Student: What is the starting design, and how does it sit? The target is a type I restriction enzyme HindI endonuclease subunit-like C-terminal domain-containing protein from Bacillota, possibly just one domain of it.

Target: MLNGSIDKYNKRTIETSKVIEELIQMAKEMSEAVQREEDLGLSRDEIAFYDALADHETAKEVLGDDTLKAIAHELTVAIKNNMSVDWSVRESARAKMRVTVRRLLKKYGYPPDLQKMAMDKIVQQAELMASTL

Starting nanobody: EVQLVESGGGVVQPGGSLRLSCVASRITLSGNIVAWYRQTPGNQRDWLATIGKKGKTFYADSVKGRFTVSRDNAKNTVYLQMNSLRPEDTALYYCRDKYNDYWGQGTLVTVSS

Co-folded model of the target and the binder:
Amino acid sequence: MLNGSIDKYNKRTIETSKVIEELIQMAKEMSEAVQREEDLGLSRDEIAFYDALADHETAKEVLGDDTLKAIAHELTVAIKNNMSVDWSVRESARAKMRVTVRRLLKKYGYPPDLQKMAMDKIVQQAELMASTL
Amino acid sequence: EVQLVESGGGVVQPGGSLRLSCVASRITLSGNIVAWYRQTPGNQRDWLATIGKKGKTFYADSVKGRFTVSRDNAKNTVYLQMNSLRPEDTALYYCRDKYNDYWGQGTLVTVSS
């Protein structure tokens, strides 16, 4: 009887400690995300597009960080301006999005051989952003 | 109701200077990422400059060295100092609170001789 109560207390203490550790880890991850916004000067939505643009080292080396940020800023605005339509599930709406993205990539000189890979990731992020609305 | 109000636009000769202001009501800009954009008719908005929550600044290549973004937390105001203005700087200028995704109505800058 007494040993059963001690075991129950110890299990509850261990479970509480695991919950606290999970909360600490979540707080650390949130703090790192906030710091990245400060380091890049980008919001969370913009960072997702920036990461898609910067995924290949060559793009970062050729264009530079400031150009990639400019694309991320303008791309996010253009995508949000088109989100009031249910575009994420319709092929014609995705085609219009691809035209917009390609125009911005061309405007800033994004390497042509990388444009297809970046385009696919950008459209994927735009679909994810639309689904959370 | 939340409002961002840009002011300080006007007509100026090439080489001149203007200082734009973005004043917020019902939200605090001091803990925000605030950015300046500009737009000409028929075109999408171009990003110009950003000031981060801790005051770090970022600039588009087209304005680097000529434009300076700053913040006065006591006045809940973000500024864009524009020097060495050129005819291609003619546009409607917007500030944006990137945390809450609010925009102002814009202030017109015209650079002409």

Tutor: The structures and outcomes are all computed, so each verdict reflects a prediction rather than an experiment. Numbering runs sequentially along each chain, with no antibody scheme.

The nanobody's CDR2 lies against the target's acidic Glu38 and Asp39 and the turn through Gly41. Framework residues Tyr37, Trp47 and Trp103 cover a target helix bearing Ala70, His73 and Val77. In CDR3, Arg96 and Lys98 form salt bridges with target Glu46, and Asp101 with target Lys80.

Student: What does histidine in place of Tyr59, in the binder's CDR2, do?

Tutor: It is predicted to be damaging. The tyrosine only grazes target Asp66, yet with histidine the binder cannot be placed reliably. So light a contact hardly explains that; perhaps tyrosine supports the binder's own structure.

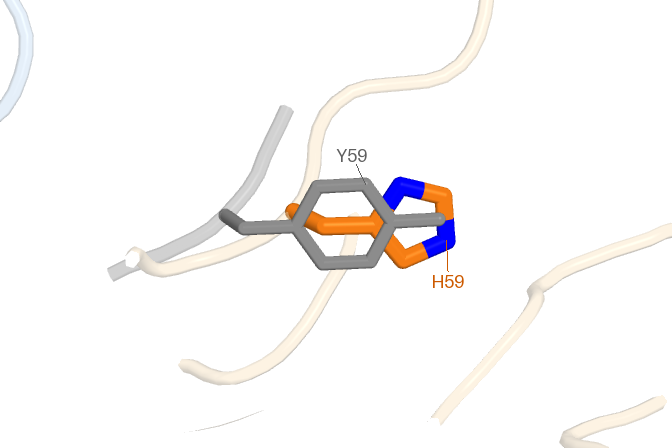
Histidine in place of Tyr59, with the old side chain gray and the new orange; target residues, blue in these close-ups, are too distant to appear. Here and below, any dashes link polar atoms that lie close in one sampled model; some don't hold up in repeat predictions, and the text doesn't count them.

Student: And leucine in place of Phe58, next door?

Tutor: That candidate scores far below the starting design. The phenylalanine rests against target Asp39, Leu40 and Gly41, and with leucine the docking becomes uncertain. A flat ring probably covers this turn better than a branched side chain.

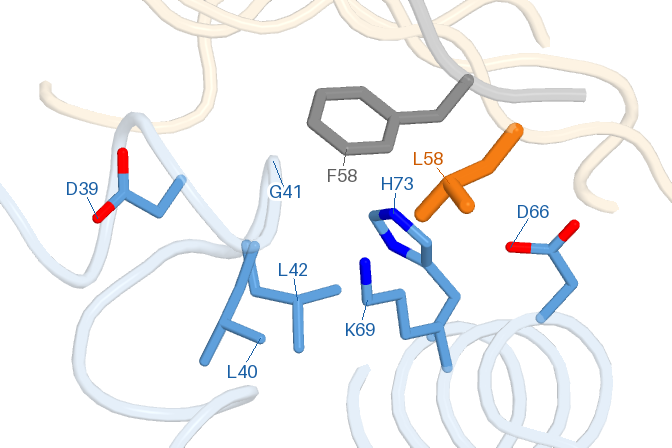
Leucine in place of Phe58, with target residues including Asp39, Leu40 and Gly41.

Student: How about aspartate in place of Asn32, in CDR1?

Tutor: It is predicted to be advantageous and becomes the running best. Neither side chain touches the target consistently. Elsewhere, binder Lys56 gains a backbone hydrogen bond to target Glu38, while binder Lys98 loses its bond to the backbone of target Gly41. The benefit seems indirect, and this exchange does not clearly explain it.

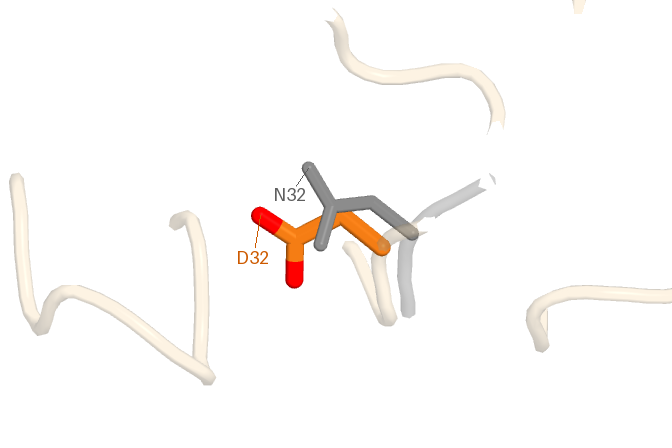
Aspartate in place of Asn32, with no target residue close enough to draw.

Student: What happens with leucine in place of Lys53, in CDR2?

Tutor: The candidate scores far below the running best. Here the lysine forms a salt bridge with target Glu37 and a backbone hydrogen bond to Glu38. Leucine leaves no dependable arrangement, plausibly because it offers these acidic residues no positive charge.

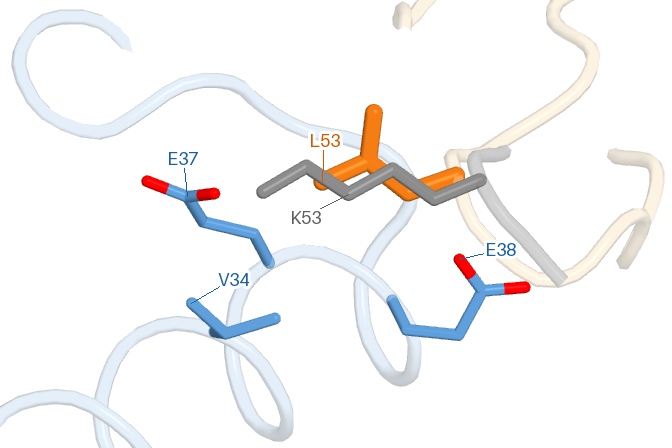
Leucine in place of Lys53, overlaid on the earlier pose near target Val34, Glu37 and Glu38.

Student: And serine in place of Thr28, in CDR1?

Tutor: It is predicted to be tolerated, scoring about level, so threonine stays. Neither residue makes a lasting target contact, and removing a methyl group here appears to matter little.

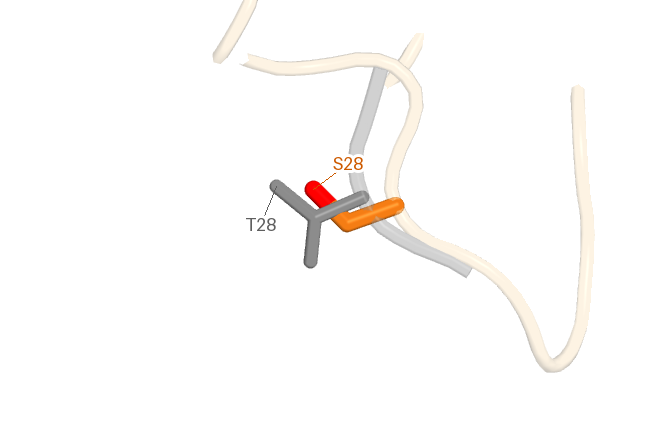
Serine in place of Thr28, with no target residue in range.

Student: What about glutamate in place of Lys56, in CDR2?

Tutor: That is predicted to be very damaging. The lysine hydrogen-bonds through its backbone to target Glu38 and also bonds to the backbone of Asp39. With glutamate, no convincing complex emerges. A negative charge beside these acidic residues would be expected to repel them.

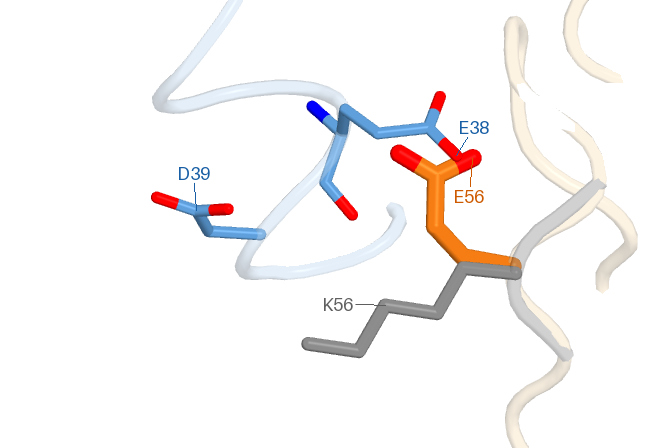
Glutamate in place of Lys56, overlaid on the earlier pose beside target Glu38 and Asp39.

Student: How does leucine in place of Phe58 fare with Asp32 present?

Tutor: It scores far below the running best. The ring's contact with target Asp39, Leu40 and Gly41 again gives way to uncertain docking, so Asp32 does not make up for it.

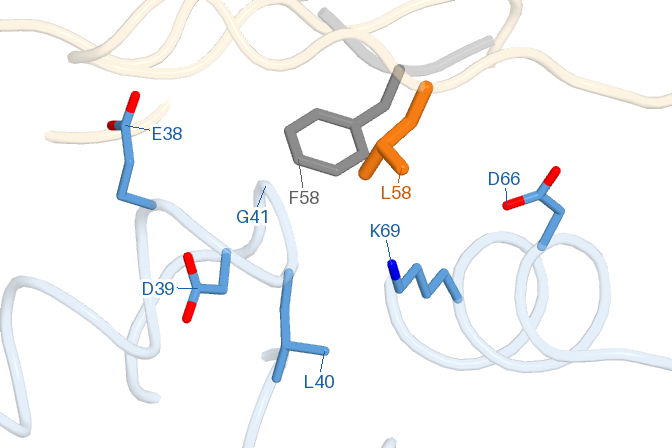
Leucine in place of Phe58, with target residues including Glu38 through Gly41.

Student: And proline in place of Tyr99, in CDR3?

Tutor: It is predicted to be severely damaging. The tyrosine has no consistent target partner, so lost contacts do not explain why the placement becomes unreliable. Proline restricts the backbone and removes its amide hydrogen, which may distort the loop.

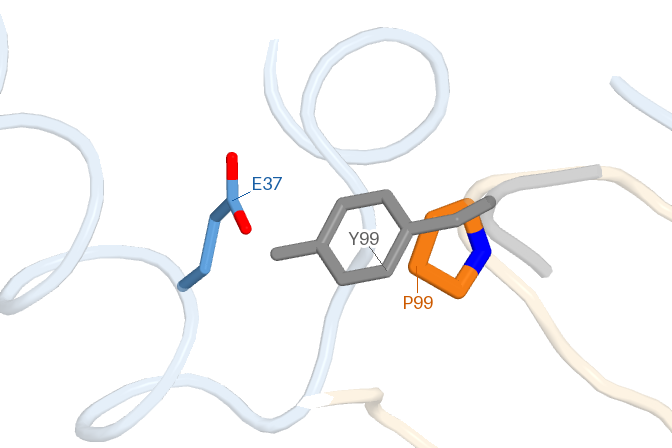
Proline in place of Tyr99, with target Glu37.

Student: What does arginine in place of Lys56 do?

Tutor: This edit is predicted to be tolerated, with no clear gain, so lysine stays. Arginine keeps the backbone hydrogen bond to target Glu38. It trades the bond to Asp39's backbone for a salt bridge and close packing with that residue. Set beside the glutamate result, this suggests that positive charge matters more than which side chain supplies it.

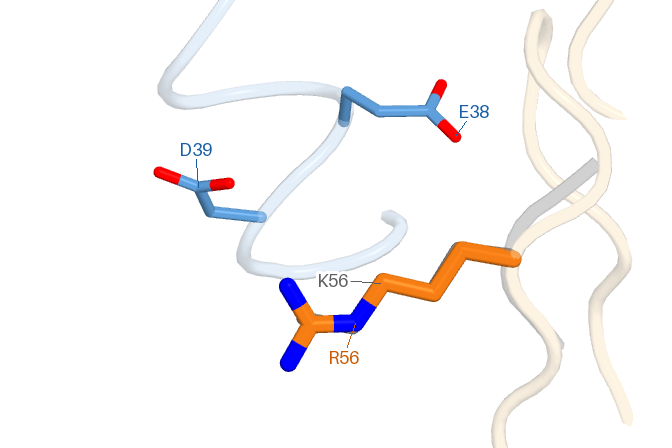
Arginine in place of Lys56, beside target Glu38 and Asp39.

Student: And arginine in place of Tyr59?

Tutor: It scores far below the running best. The tyrosine's faint contact with target Asp66 might seem to invite a salt bridge, but no trustworthy complex results. As with histidine, the contacts explain little, and a structural role for tyrosine would fit both outcomes.

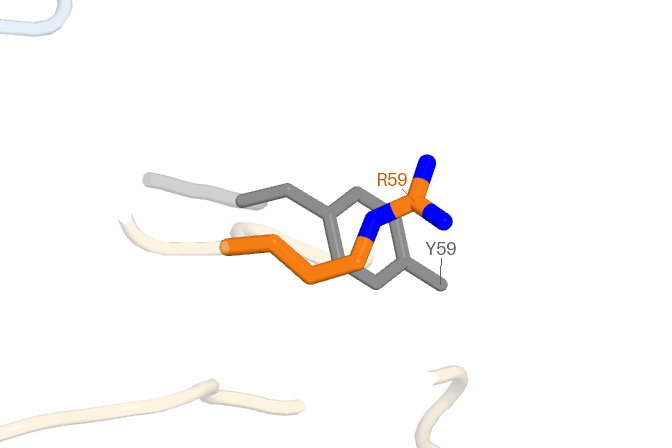
Arginine in place of Tyr59, with no target residue near enough to show.

Student: What about proline in place of Arg96, in CDR3?

Tutor: It is predicted to be strongly advantageous, and joins Asp32 in the running best. The arginine forms a salt bridge with target Glu46 but also sits near the like-charged target Lys80. Proline has no persistent target contact.

Around it, binder Ile33 now meets target Glu37, binder Tyr37 leans on target His73, and the backbone of binder Tyr99 hydrogen-bonds to Lys80. Binder Lys98 loses its salt bridge and packing with Glu46, and binder Lys56 its backbone bond to target Glu38. Relief of repulsion, a reshaped CDR3, or both may outweigh those losses.

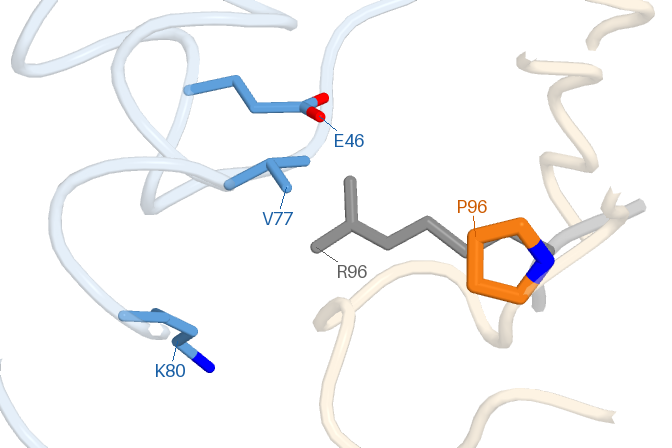
Proline in place of Arg96, with target Glu46, Val77 and Lys80.

Student: How does aspartate in place of Asn100, also in CDR3, turn out?

Tutor: It scores below the running best. Asparagine lies against target Val77; aspartate loses that contact, and binder Tyr99 loses its bond to target Lys80. Binder Lys98 gains a salt bridge with target Glu46 and a hydrogen bond to His73, and binder Asp101 presses against Lys80, but these do not compensate. A charge may be poorly suited to the hydrophobic valine.

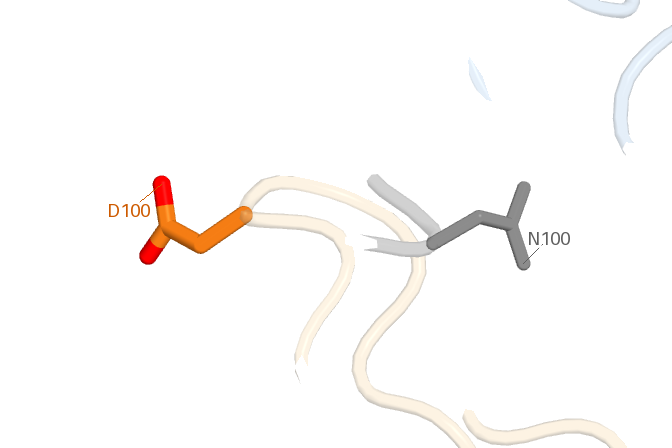
Aspartate in place of Asn100, with the old binder overlaid on the new pose and no target residue in range.

Student: And glycine in place of Phe58?

Tutor: The edit is predicted to be highly damaging. It removes the whole side chain covering target Asp39, Leu40 and Gly41, and the binder's position becomes doubtful. Together with leucine, this points to a need for the broad ring.

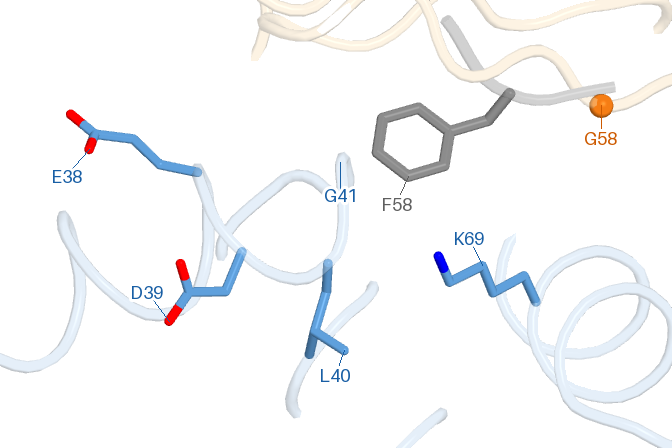
Glycine in place of Phe58, with target Glu38 through Gly41 and Lys69.

Student: What does serine in place of Thr28 do with Pro96 present?

Tutor: It is again predicted to be tolerated, scoring about the same. Neither side chain engages the target steadily. Binder Ile33 picks up contact with target Leu42, without evident benefit, and threonine is kept.

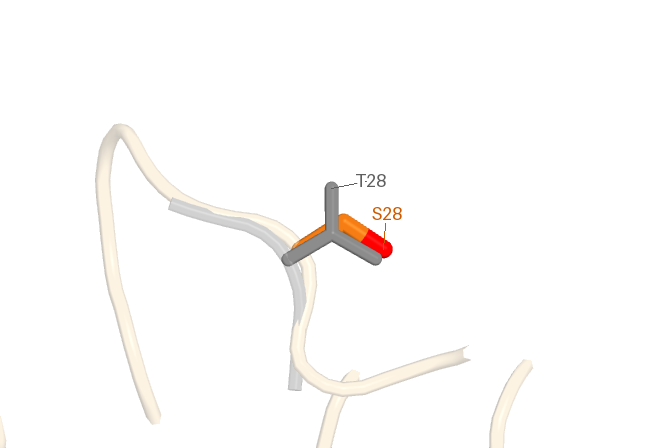
Serine in place of Thr28, with no target residue close enough to appear.

Student: How about serine in place of Lys53?

Tutor: That candidate scores far below the running best. The lysine now lies along target Glu38 and keeps its backbone hydrogen bond to it. With serine, the docking is unresolved. Since hydrophobic leucine and small, polar serine both fare badly, a long, positive side chain is probably what suits this spot.

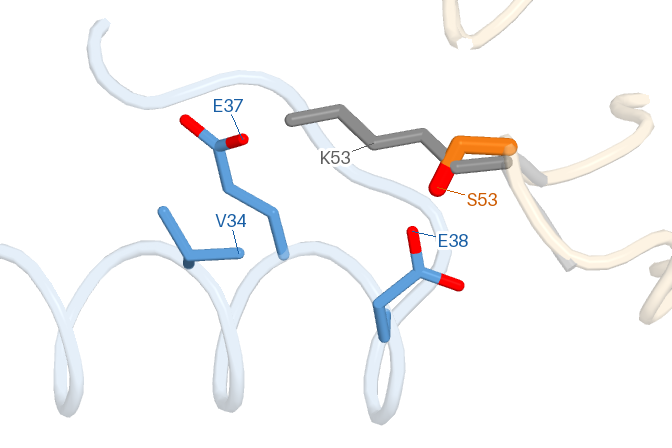
Serine in place of Lys53, overlaid on the earlier pose near target Val34, Glu37 and Glu38.

Student: And leucine in place of Thr50, in CDR2?

Tutor: It is predicted to be very damaging. Threonine fits against target Gly41 and hydrogen-bonds to His73, whereas leucine yields no credible placement. It lacks the hydroxyl and may be too bulky, though this edit cannot separate those causes.

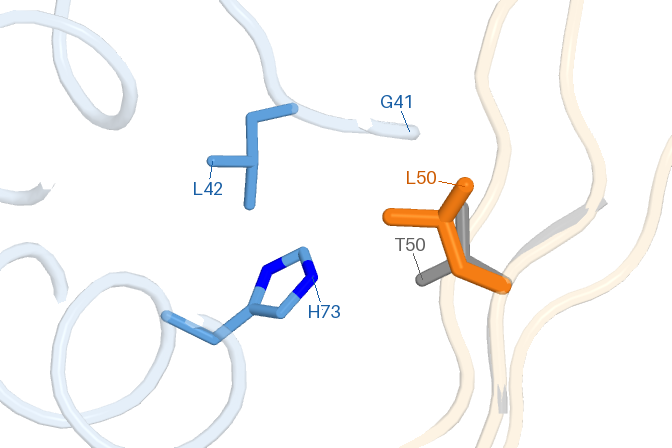
Leucine in place of Thr50, overlaid on the earlier pose by target Gly41, Leu42 and His73.

Student: Which design is best overall?

Tutor: The one with aspartate in place of Asn32 and proline in place of Arg96. It scores far above the start, although its predicted interface is only moderately confident.

Final nanobody: EVQLVESGGGVVQPGGSLRLSCVASRITLSGDIVAWYRQTPGNQRDWLATIGKKGKTFYADSVKGRFTVSRDNAKNTVYLQMNSLRPEDTALYYCPDKYNDYWGQGTLVTVSS

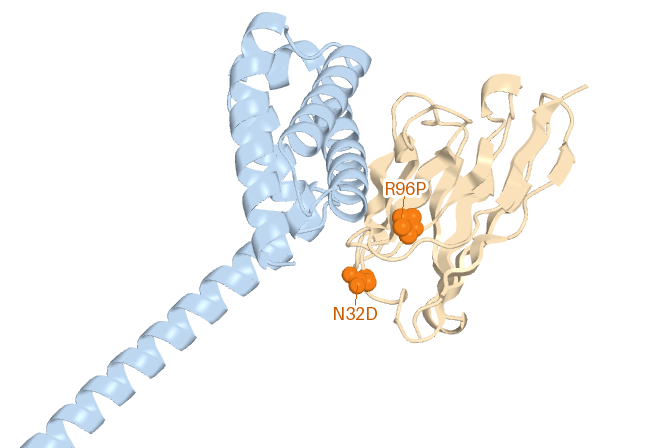
The final complex, with the target pale blue, the binder pale orange and the side chains that differ from the start as orange spheres.

Student: So what does this target want from a binder?

Tutor: The predictions favor a positively charged CDR2 facing the target's Glu37 to Asp39, with lysine at binder position 53 and lysine or arginine at 56. They favor phenylalanine at 58 over the target's Gly41 turn, and small, hydrogen-bonding threonine at 50 beside target His73.

Binder Tyr37, Trp47 and Trp103 cover the helix bearing His73 and Val77, while binder Asp46, Lys64 and Asp101 pair with target Lys107, Asp66 and Lys80, respectively. No candidate tests those positions.

In CDR3, the predictions prefer proline to arginine at 96 and neutral asparagine at 100 against target Val77. Asp32 appears to help indirectly, and position 28 accepts threonine or serine.

They argue against an acid at 56 or 100, leucine or serine at 53, a smaller residue at 58, leucine at 50, proline at 99, and histidine or arginine at 59. Around this site, an added salt bridge does not guarantee a better prediction, and residues with little target contact can still matter greatly.